# Fitting an antibody Fv to a rust fungus gag domain

The site on this retrotransposon gag domain-containing protein from *Austropuccinia psidii* MF-1 posed a mixed chemical problem. Its mostly helical surface placed aromatic and aliphatic side chains beside charged and polar groups, which are costly to take out of water unless a binder supplies new partners.

Target sequence: MSYSEKEALKQLPEASNWPKFSGSGEYDHMELIDYIDGLFIDVPSIPDYWITARLNTAFKGHASIWFTERKKFHGRRNWPWWKIQIFQKYSNGTWIYQKTMSFENAKYSVEKDP

Starting Fv: VH: EVQLVQSGPELKKPGASVKVSCKASGYTFKYYLINWVRQAPGQGLEWMGWIFTYFGLTTYADDFKGRFVFSLDTSVSTAYLQISSLKAEDTAVYYCERVDKNGNWGQGTLVTVSS VL: DIQVTQSPSSLSASVGDRVTITCITSTDIKKGLNWYQQKPGKVPKLLISGASTLQPGVPSRFSGSGSGTDFTLTISSLQPEDVATYYCLQYYTKLFTFGQGTKVEIK

Computed backbone of the complex, before any changes:
């Protein structure tokens, strides 16, 4: 990792402060996915393993159990692979219907603010 | 405003292929499901499946696994339905719909399969 | 797959009548159900989302109720422009399911 990459990474929140979800009740797994993708936008040179090595901190409850078992079975995988696993496991029709509009509304508000 | 504009009607022979397009405008293409829905002449609505624009991930109803393929071209905000090995029973209107609280539908594309 | 049974398959009523259409699901789908109207020769139109939320521009004579497995679309006073086929759609699971449709006609 270059000096400039190390300096840029110091500006990012610690993984302990990432959004969390448990996979039960109301959950925002796309909020986590979009947050992490945003880190790659802010620091394009983030090594993929920096993310995946810390990814366990984002899961609580049943989601933590699922993550641990999936990692044990599949071994080392990159963030694009994990995004698909999280989406496929935790999205249902009701969530997709209700939450995708929430993301679009938030994006419109940000884009319109000068 | 949200708009979904589909390609024009198609007349095909059995065994051919067709590709229906669904061009989206008036919103950010990311983060949406696009449903594909079939309606055979005089029949009800059949859900075929969806594609999630963020990942290009697809889900197909059982009757539509195989010959029916959903795809995207995000550079032009367009979803596609490709049907291979066309059969006479594929004759129908095919709709795209953006999954949202407003229910935005394309105008439909008539695909006619006849000898 | 979740089974969705819509009834009746067709009905004929007079202008001003109260019309009730039902959808019954095989499992609890909470409020994950939409109602659509399709007028002859037209594209489907969303009337009600989330079992009971009336969409902008839909006349107030339309209402939806229910949760769990039993859902109802009501037209409090049928009008000539309400001649259409009505469909419910469950979207609680990843595999969405339309009801068979209810054709509404005027006597």
């Amino acid at each position: 990792m270059s000096y400039s990459e190390k300096e840029a990474l110091k500006q990012l929140p610690e993984a302990s402060n990432w959004p969390k979800f448990s996979g039960s009740g109301e959950y925002d797994h796309m909020e986590l996915i979009d947050y992490i993708d945003g880190l790659f936008i802010d620091v394009p040179s983030i090594p993929d393993y920096w993310i995946t090595a810390r990814l366990n901190t984002a899961f609580k409850g049943h989601a933590s159990i699922w993550f641990t078992e999936r990692k044990k079975f599949h071994g080392r995988r990159n963030w694009p692979w994990w995004k698909i696993q999280i989406f496929q496991k935790y999205s249902n029709g009701t969530w997709i219907y209700q939450k995708t509009m929430s993301f679009e509304n938030a994006k419109y508000s940000v884009e319109k603010d000068p | 405003e949200v708009q979904l504009v589909q390609s024009g009607p198609e007349l095909k022979k059995p065994g051919a292929s067709v590709k229906v397009s669904c061009k989206a405008s008036g919103y950010t293409f990311k983060y949406y499901l696009i449903n594909w829905v079939r309606q055979a002449p005089g029949q009800g609505l059949e859900w075929m499946g969806w594609i999630f624009t963020y990942f290009g991930l697809t889900t197909y109803a059982d009757d539509f696994k195989g010959r029916f393929v959903f795809s995207l071209d995000t550079s032009v905000s367009t979803a596609y339905l490709q049907i291979s090995s066309l059969k006479a029973e594929d004759t129908a209107v095919y709709y795209c719909e953006r999954v949202d609280k407003n229910g935005n539908w394309g105008q439909g594309t008539l695909v006619t399969v006849s000898s | 797959d979740i089974q969705v049974t819509q009834s009746p398959s067709s009905l004929s009523a007079s202008v001003g009548d109260r019309v009730t259409i039902t959808c019954i699901t095989s499992t609890d789908i909470k409020k994950g159900l939409n109602w659509y109207q399709q007028k002859p020769g037209k594209v489907p139109k969303l009337l009600i989302s989330g079992a009971s939320t009336l969409q902008p521009g839909v006349p107030s004579r339309f209402s939806g109720s229910g949760s769990g497995t039993d859902f109802t679309l009501t037209i409090s006073s049928l009008q000539p422009e309400d001649v259409a086929t009505y469909y419910c759609l469950q979207y609680y699971t990843k595999l969405f399911t339309f009801g068979q449709g209810t054709k509404v006609e005027i006597k």

All structures and binding effects here, however plausible, were computed rather than measured. H: and L: mark the binder's heavy and light chains, target residues have no prefix, and numbering is sequential along each chain. Each variant was compared with the parent sequence, the best design up to that point.

## L:K31D + L:K94F

The edits replaced lysines in CDR-L1 and CDR-L3, whose contacts were unknown because the starting Fv could not be placed reliably. In the prediction, this mutant looked like an improvement, and it became the parent sequence.

L:Phe94 lay against Phe87, Ser91, Asn92, Gly93 and Ile96, while L:Asp31 found no consistent partner. Covering that partly hydrophobic patch probably helped, although neither edit was tested alone.

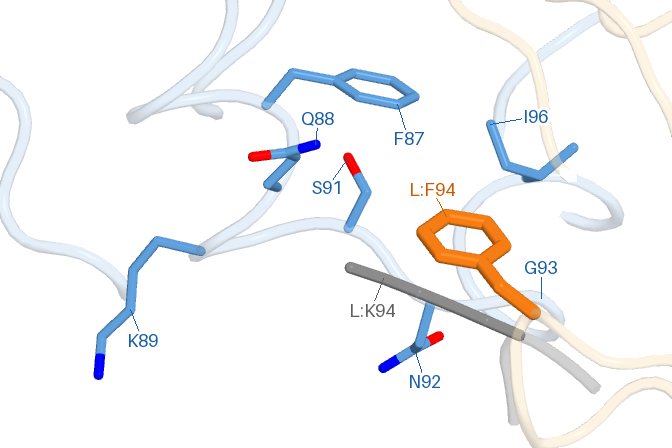
L:K94F is shown with the old side chain gray, the new one orange and target residues, including Phe87 and Ile96, blue. In every panel, a dashed line is a polar contact in that particular model; the description keeps to bonds found in a majority of the models.

## H:Y31F + L:F94I

H:Tyr31 in CDR-H1 had hydrogen-bonded to Asp34 and touched Phe103, while L:Phe94 had covered the patch around Phe87 and Ile96. Incorporating phenylalanine and isoleucine, respectively, was predicted to reduce affinity.

No dependable binding arrangement emerged. Losing the hydroxyl at H:31, the flat ring at L:94, or both could explain this.

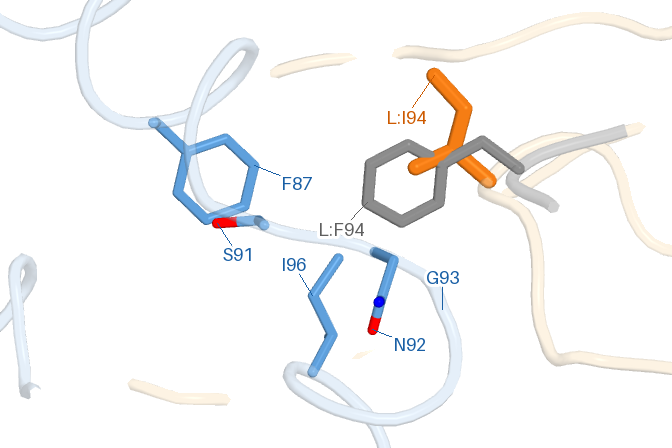
L:F94I is shown beside target Phe87, Ser91, Asn92, Gly93 and Ile96.

## H:Y31G + L:F94Y

Glycine removed the side chain that had met Asp34 and Phe103, and tyrosine added a hydroxyl to the ring beside Phe87. The computed binding outcome, relative to the parent sequence, was a loss.

The Fv's placement became uncertain. Glycine may have loosened CDR-H1, or the added hydroxyl may have fitted poorly.

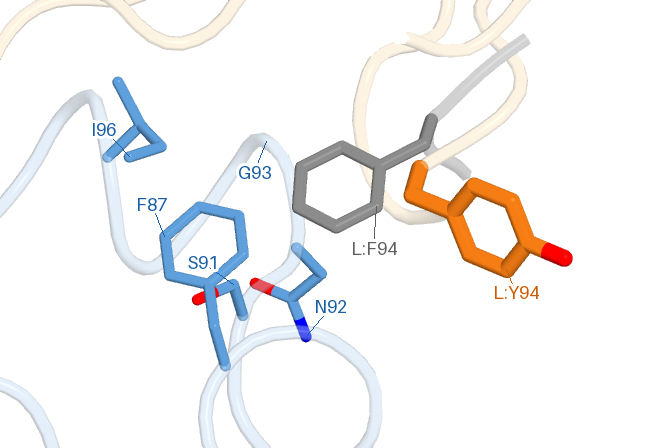
L:F94Y is shown with target Phe87, Asn92 and Ile96.

## H:F52K + L:Y91L

H:Phe52 in CDR-H2 had rested on Met30 and Phe87. L:Tyr91 in CDR-L3 had lain along Gly93, Thr94 and Tyr97, bonding backbone to backbone with Thr94. Swapping in lysine and leucine left the Fv a far weaker predicted binder.

The model gave no trustworthy complex. Burying a charge against methionine and phenylalanine would probably be costly, and leucine lacked tyrosine's broad face.

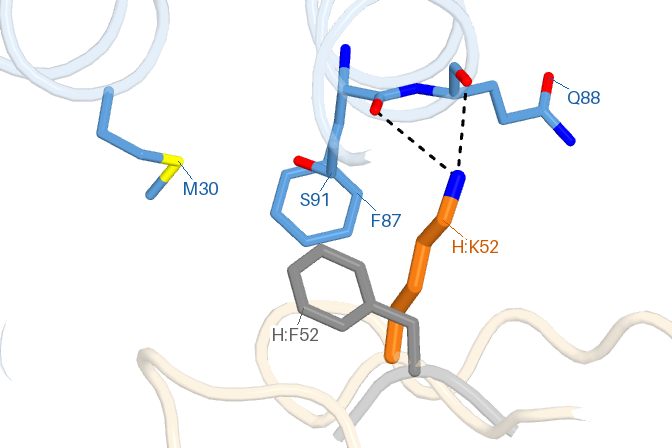
H:F52K is shown near target Met30, Phe87, Gln88 and Ser91.

## L:Y91H + L:T93G

These CDR-L3 edits replaced the tyrosine against Gly93, Thr94 and Tyr97 and a threonine that only grazed Gly93. With both made, binding was expected to be compromised.

New contacts could not be assigned. Histidine may have covered the helix less well, and glycine may have made the loop too flexible.

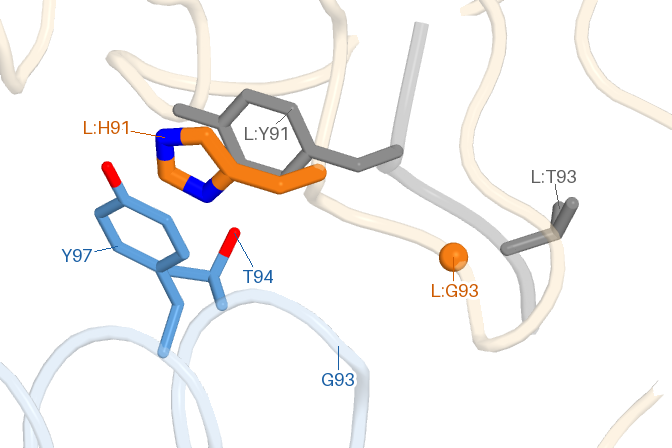
L:Y91H + L:T93G is shown with target Gly93, Thr94 and Tyr97.

## H:V99Y + H:D100W

Large aromatics replaced two CDR-H3 residues. H:Val99 had contacted Ile96 and Tyr97 and made a backbone hydrogen bond to Thr100, which H:Asp100 also touched. This mutant looked like a large step backward in predicted binding.

The Fv had no reliable placement, plausibly because the adjacent rings crowded the target helix.

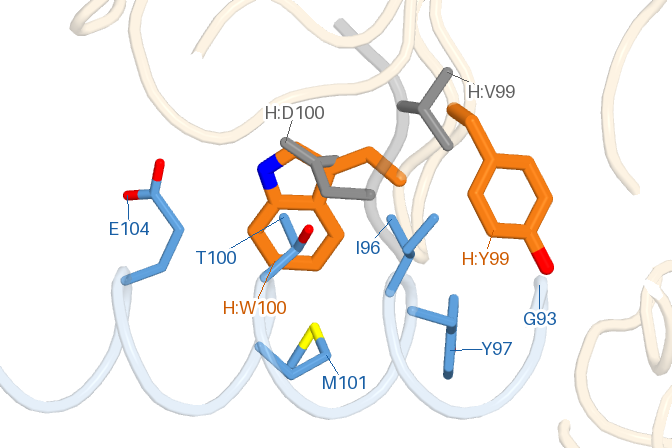
H:V99Y + H:D100W is shown beside target Ile96, Tyr97, Thr100 and Glu104.

## H:Y31W + H:F52Y

Both edits exchanged one aromatic for another, at H:31 beside Asp34 and Phe103 and at H:52 beside Met30 and Phe87. Incorporating them was predicted to boost affinity, and both joined the parent sequence.

The new rings kept the same partners, although H:Trp31 leaned on Asp34 without the earlier hydrogen bond. That bond was therefore apparently dispensable here. Larger rings may have fitted more closely, but the contacts did not clearly explain the gain.

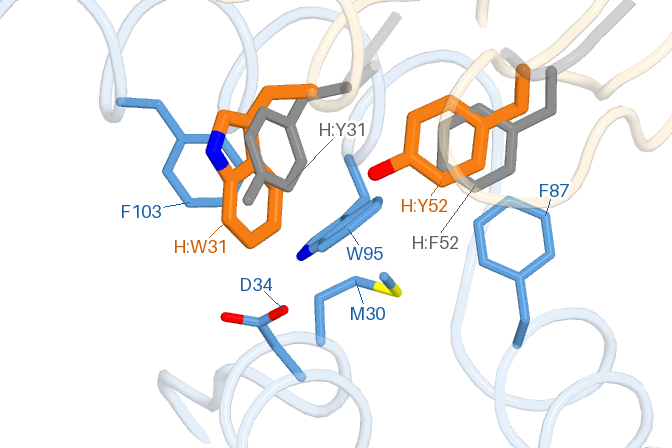
H:Y31W + H:F52Y is shown with target Met30, Asp34, Phe87, Trp95 and Phe103.

## L:N34R + L:Y92D

Charges replaced L:Asn34 in CDR-L1, which had brushed Tyr97, and L:Tyr92 in CDR-L3, which had skimmed Asn92, Gly93 and Thr94. Against the parent sequence, the modelled outcome was a heavy loss.

No convincing complex formed. Such light contacts hardly explained the result, though arginine may have been too bulky near the junction of the two antibody domains.

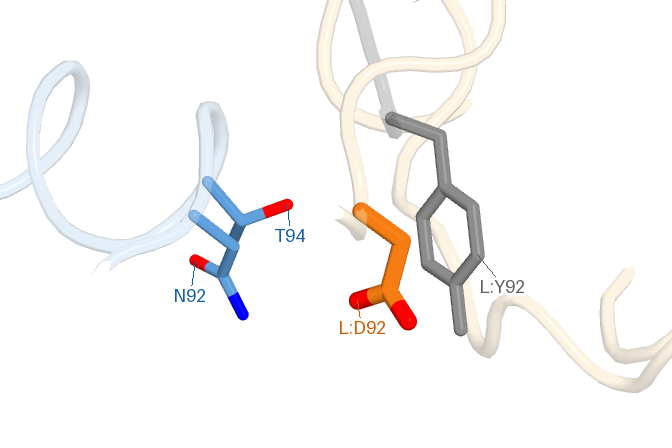
L:Y92D is shown beside target Asn92 and Thr94.

## H:D100I + L:Y91Q

In this parent sequence, H:Asp100 sat near the similarly charged Glu104, and L:Tyr91 still lined Gly93, Thr94 and Tyr97. Swapping in isoleucine and glutamine left a much weaker binder in the prediction.

Its position on the target was unresolved. Any relief of charge repulsion was apparently outweighed, perhaps by loss of the L:91 ring.

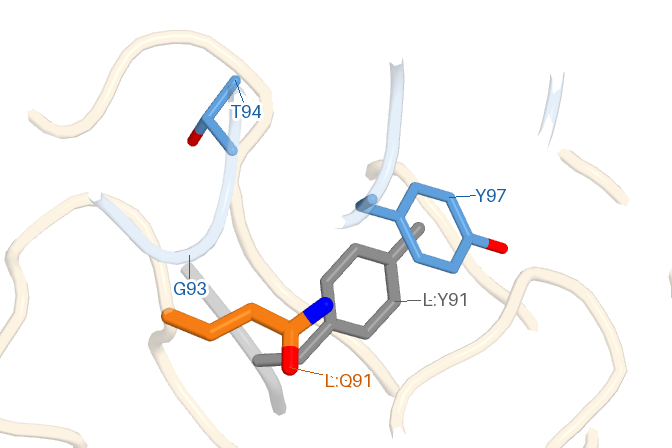
L:Y91Q is shown with target Gly93, Thr94 and Tyr97.

## L:T93R + L:F94N

L:Thr93 had just reached Gly93, while L:Phe94 had covered Ser91, Asn92 and Ile96. With arginine and asparagine in their places, binding was expected to be severely compromised.

L:Arg93 made backbone hydrogen bonds with Gly93 and Thr94, and L:Asn94 touched Asn92 and bonded to the Gly93 backbone. However, the H:Lys30 salt bridge to Asp34 disappeared, as did the contacts of H:Tyr52 with Met30 and H:Tyr54 with Ile33. The local hydrogen bonds seemingly came at the expense of the heavy chain's fit.

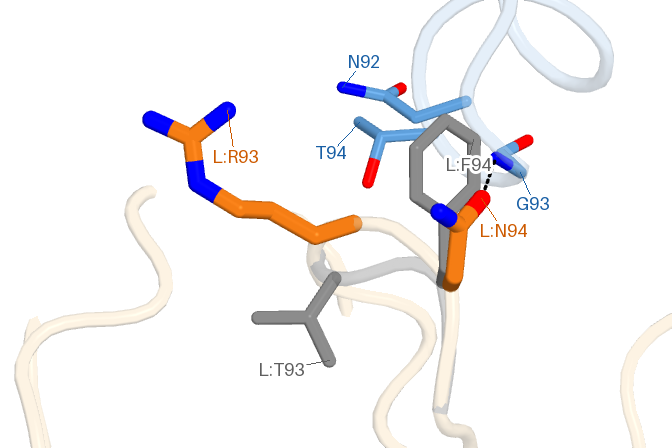
L:T93R + L:F94N is shown near target Asn92, Gly93 and Thr94, with the old binder overlaid on the new pose.

## H:F55A + H:V99L

Alanine replaced H:Phe55 in CDR-H2, which had nestled among Met30, Ile33, Lys83, Ile84 and Phe87. Leucine replaced H:Val99 against Tyr97. The modelled mutant looked like a major step backward.

It could not be placed with confidence. Alanine probably left a hydrophobic patch uncovered, while leucine may have crowded Tyr97.

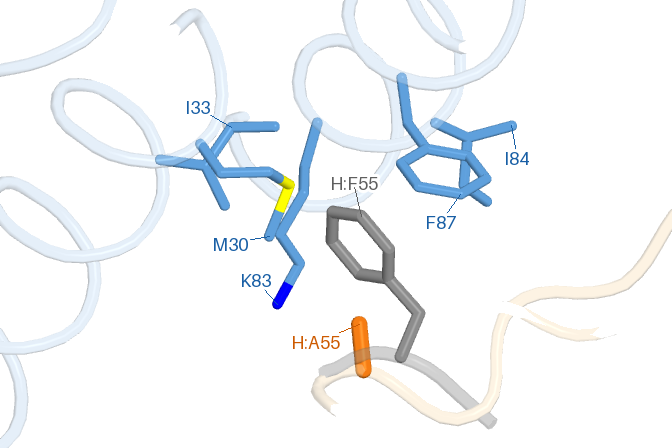
H:F55A is shown among target Met30, Ile33, Lys83, Ile84 and Phe87.

## L:Y92S + L:F94K

Serine replaced the tyrosine skimming Asn92, Gly93 and Thr94, and the original lysine replaced the ring over Ser91, Asn92 and Ile96. Incorporating the pair reduced predicted affinity.

L:Ser92 kept the glancing contacts, L:Lys94 hydrogen-bonded to the Gln88 backbone, and L:Thr93 gained a backbone bond with Gly93. Yet H:Lys30, H:Tyr52 and H:Tyr54 again lost their respective contacts with Asp34, Met30 and Ile33. This suggested that L:Phe94 helped orient the whole Fv.

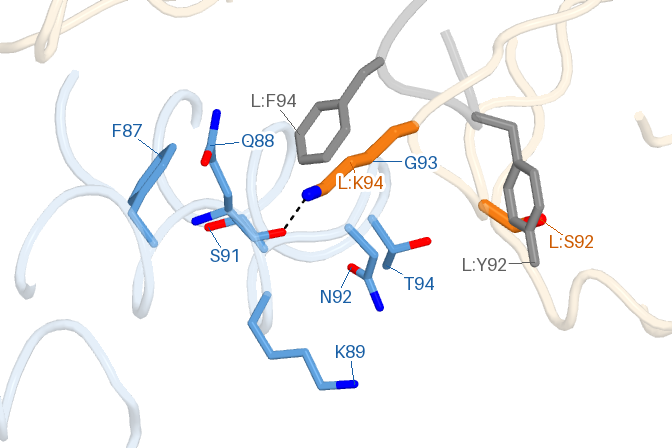
L:Y92S + L:F94K is shown with target Phe87, Gln88, Asn92 and Thr94.

## H:Y32I + H:Y52H

H:Tyr32 in CDR-H1 had lain against Thr100 and Glu104, and H:Tyr52 had spanned Met30 and Phe87. The computed outcome for isoleucine and histidine, compared with the parent sequence, was a loss.

H:Ile32 only grazed Glu104, and H:His52 retained just Phe87. H:Tyr54 and H:Glu97 gained hydrogen bonds to Lys83 and Tyr97, respectively, and H:Leu57 reached Gln88. However, H:Trp31 left Asp34 and Phe103, and the H:Lys30 salt bridge broke. The smaller side chains may have let CDR-H1 tilt away.

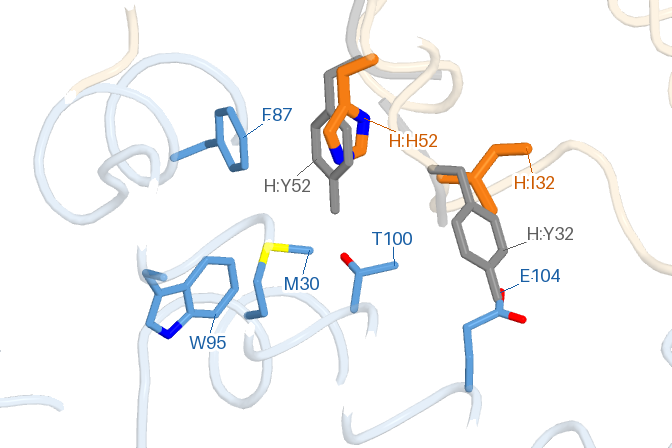
H:Y32I + H:Y52H is shown with target Met30, Phe87, Thr100 and Glu104.

## H:V99A + H:N102T

These CDR-H3 edits shortened the valine against Tyr97 and replaced an asparagine with no persistent target contact. With both made, binding was expected to improve, and the variant became the parent sequence.

H:Ala99 still touched Tyr97, and H:Thr102 had no regular partner. H:Glu97 now rested against Tyr97 and hydrogen-bonded to it, while L:Tyr91 gained a hydrogen bond to Gln98. Alanine may have let the helix settle closer, although an indirect contribution from threonine remained possible.

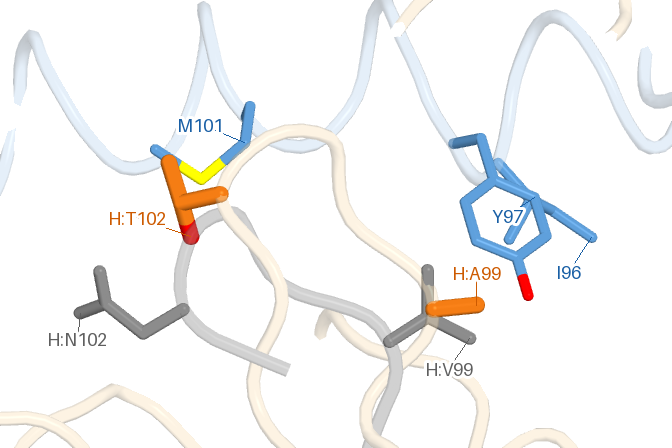
H:V99A + H:N102T is shown with target Ile96, Tyr97 and Met101.

## H:W31R + H:Y54K

H:Trp31 had covered Met30, Asp34 and Phe103. H:Tyr54 in CDR-H2 had contacted Met30, Ile33 and Asp34, hydrogen-bonding to Asp34 and Asp37. Swapping in arginine and lysine left a far weaker predicted binder.

No credible arrangement remained. Positive charge near the aspartates apparently could not replace rings that also covered their hydrophobic neighbours.

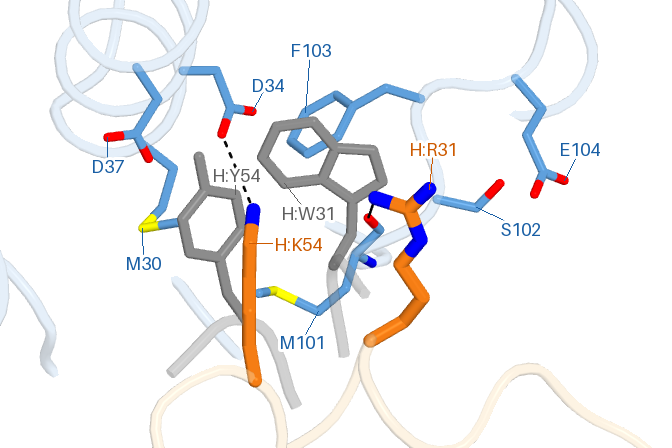
H:W31R + H:Y54K is shown with target Met30, Asp34, Asp37 and Phe103.

## The resulting design and what the target favors

The best design carried H:Y31W + H:F52Y + H:V99A + H:N102T + L:K31D + L:K94F. It was predicted to bind far better than the starting Fv, with moderate confidence in its interface.

Final Fv: VH: EVQLVQSGPELKKPGASVKVSCKASGYTFKWYLINWVRQAPGQGLEWMGWIYTYFGLTTYADDFKGRFVFSLDTSVSTAYLQISSLKAEDTAVYYCERADKTGNWGQGTLVTVSS VL: DIQVTQSPSSLSASVGDRVTITCITSTDIKDGLNWYQQKPGKVPKLLISGASTLQPGVPSRFSGSGSGTDFTLTISSLQPEDVATYYCLQYYTFLFTFGQGTKVEIK

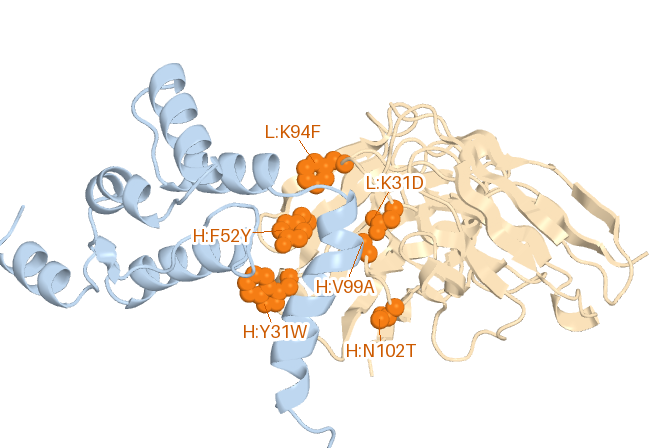
The final complex is shown with the target pale blue, the binder pale orange and the changed side chains as orange spheres.

Because edits came in pairs, the preferences of individual positions remained inferences. The predictions favored an aromatic heavy-chain surface: H:Trp31 over Met30, Asp34 and Phe103, H:Tyr52 and H:Phe55 around Met30 and Phe87, and H:Tyr32 beside Glu104. H:Tyr54 supplied hydrogen bonds to Asp34 and Asp37, and H:Lys30 a salt bridge to Asp34.

Around target Tyr97, they favored a small residue at H:99, with H:Asn35 and H:Glu97 as hydrogen-bond partners and L:Leu89 and L:Phe96 as hydrophobic walls. In CDR-L3, they favored tyrosine at L:91 along the helix, phenylalanine at L:94 beside Phe87 and Ile96, and a backbone able to bond with Gly93 and Thr94.

The predictions disfavored variants that added bulk at H:99, put charges at L:34 and L:92 together, or traded interface rings for small, charged or amide side chains, even when new hydrogen bonds appeared.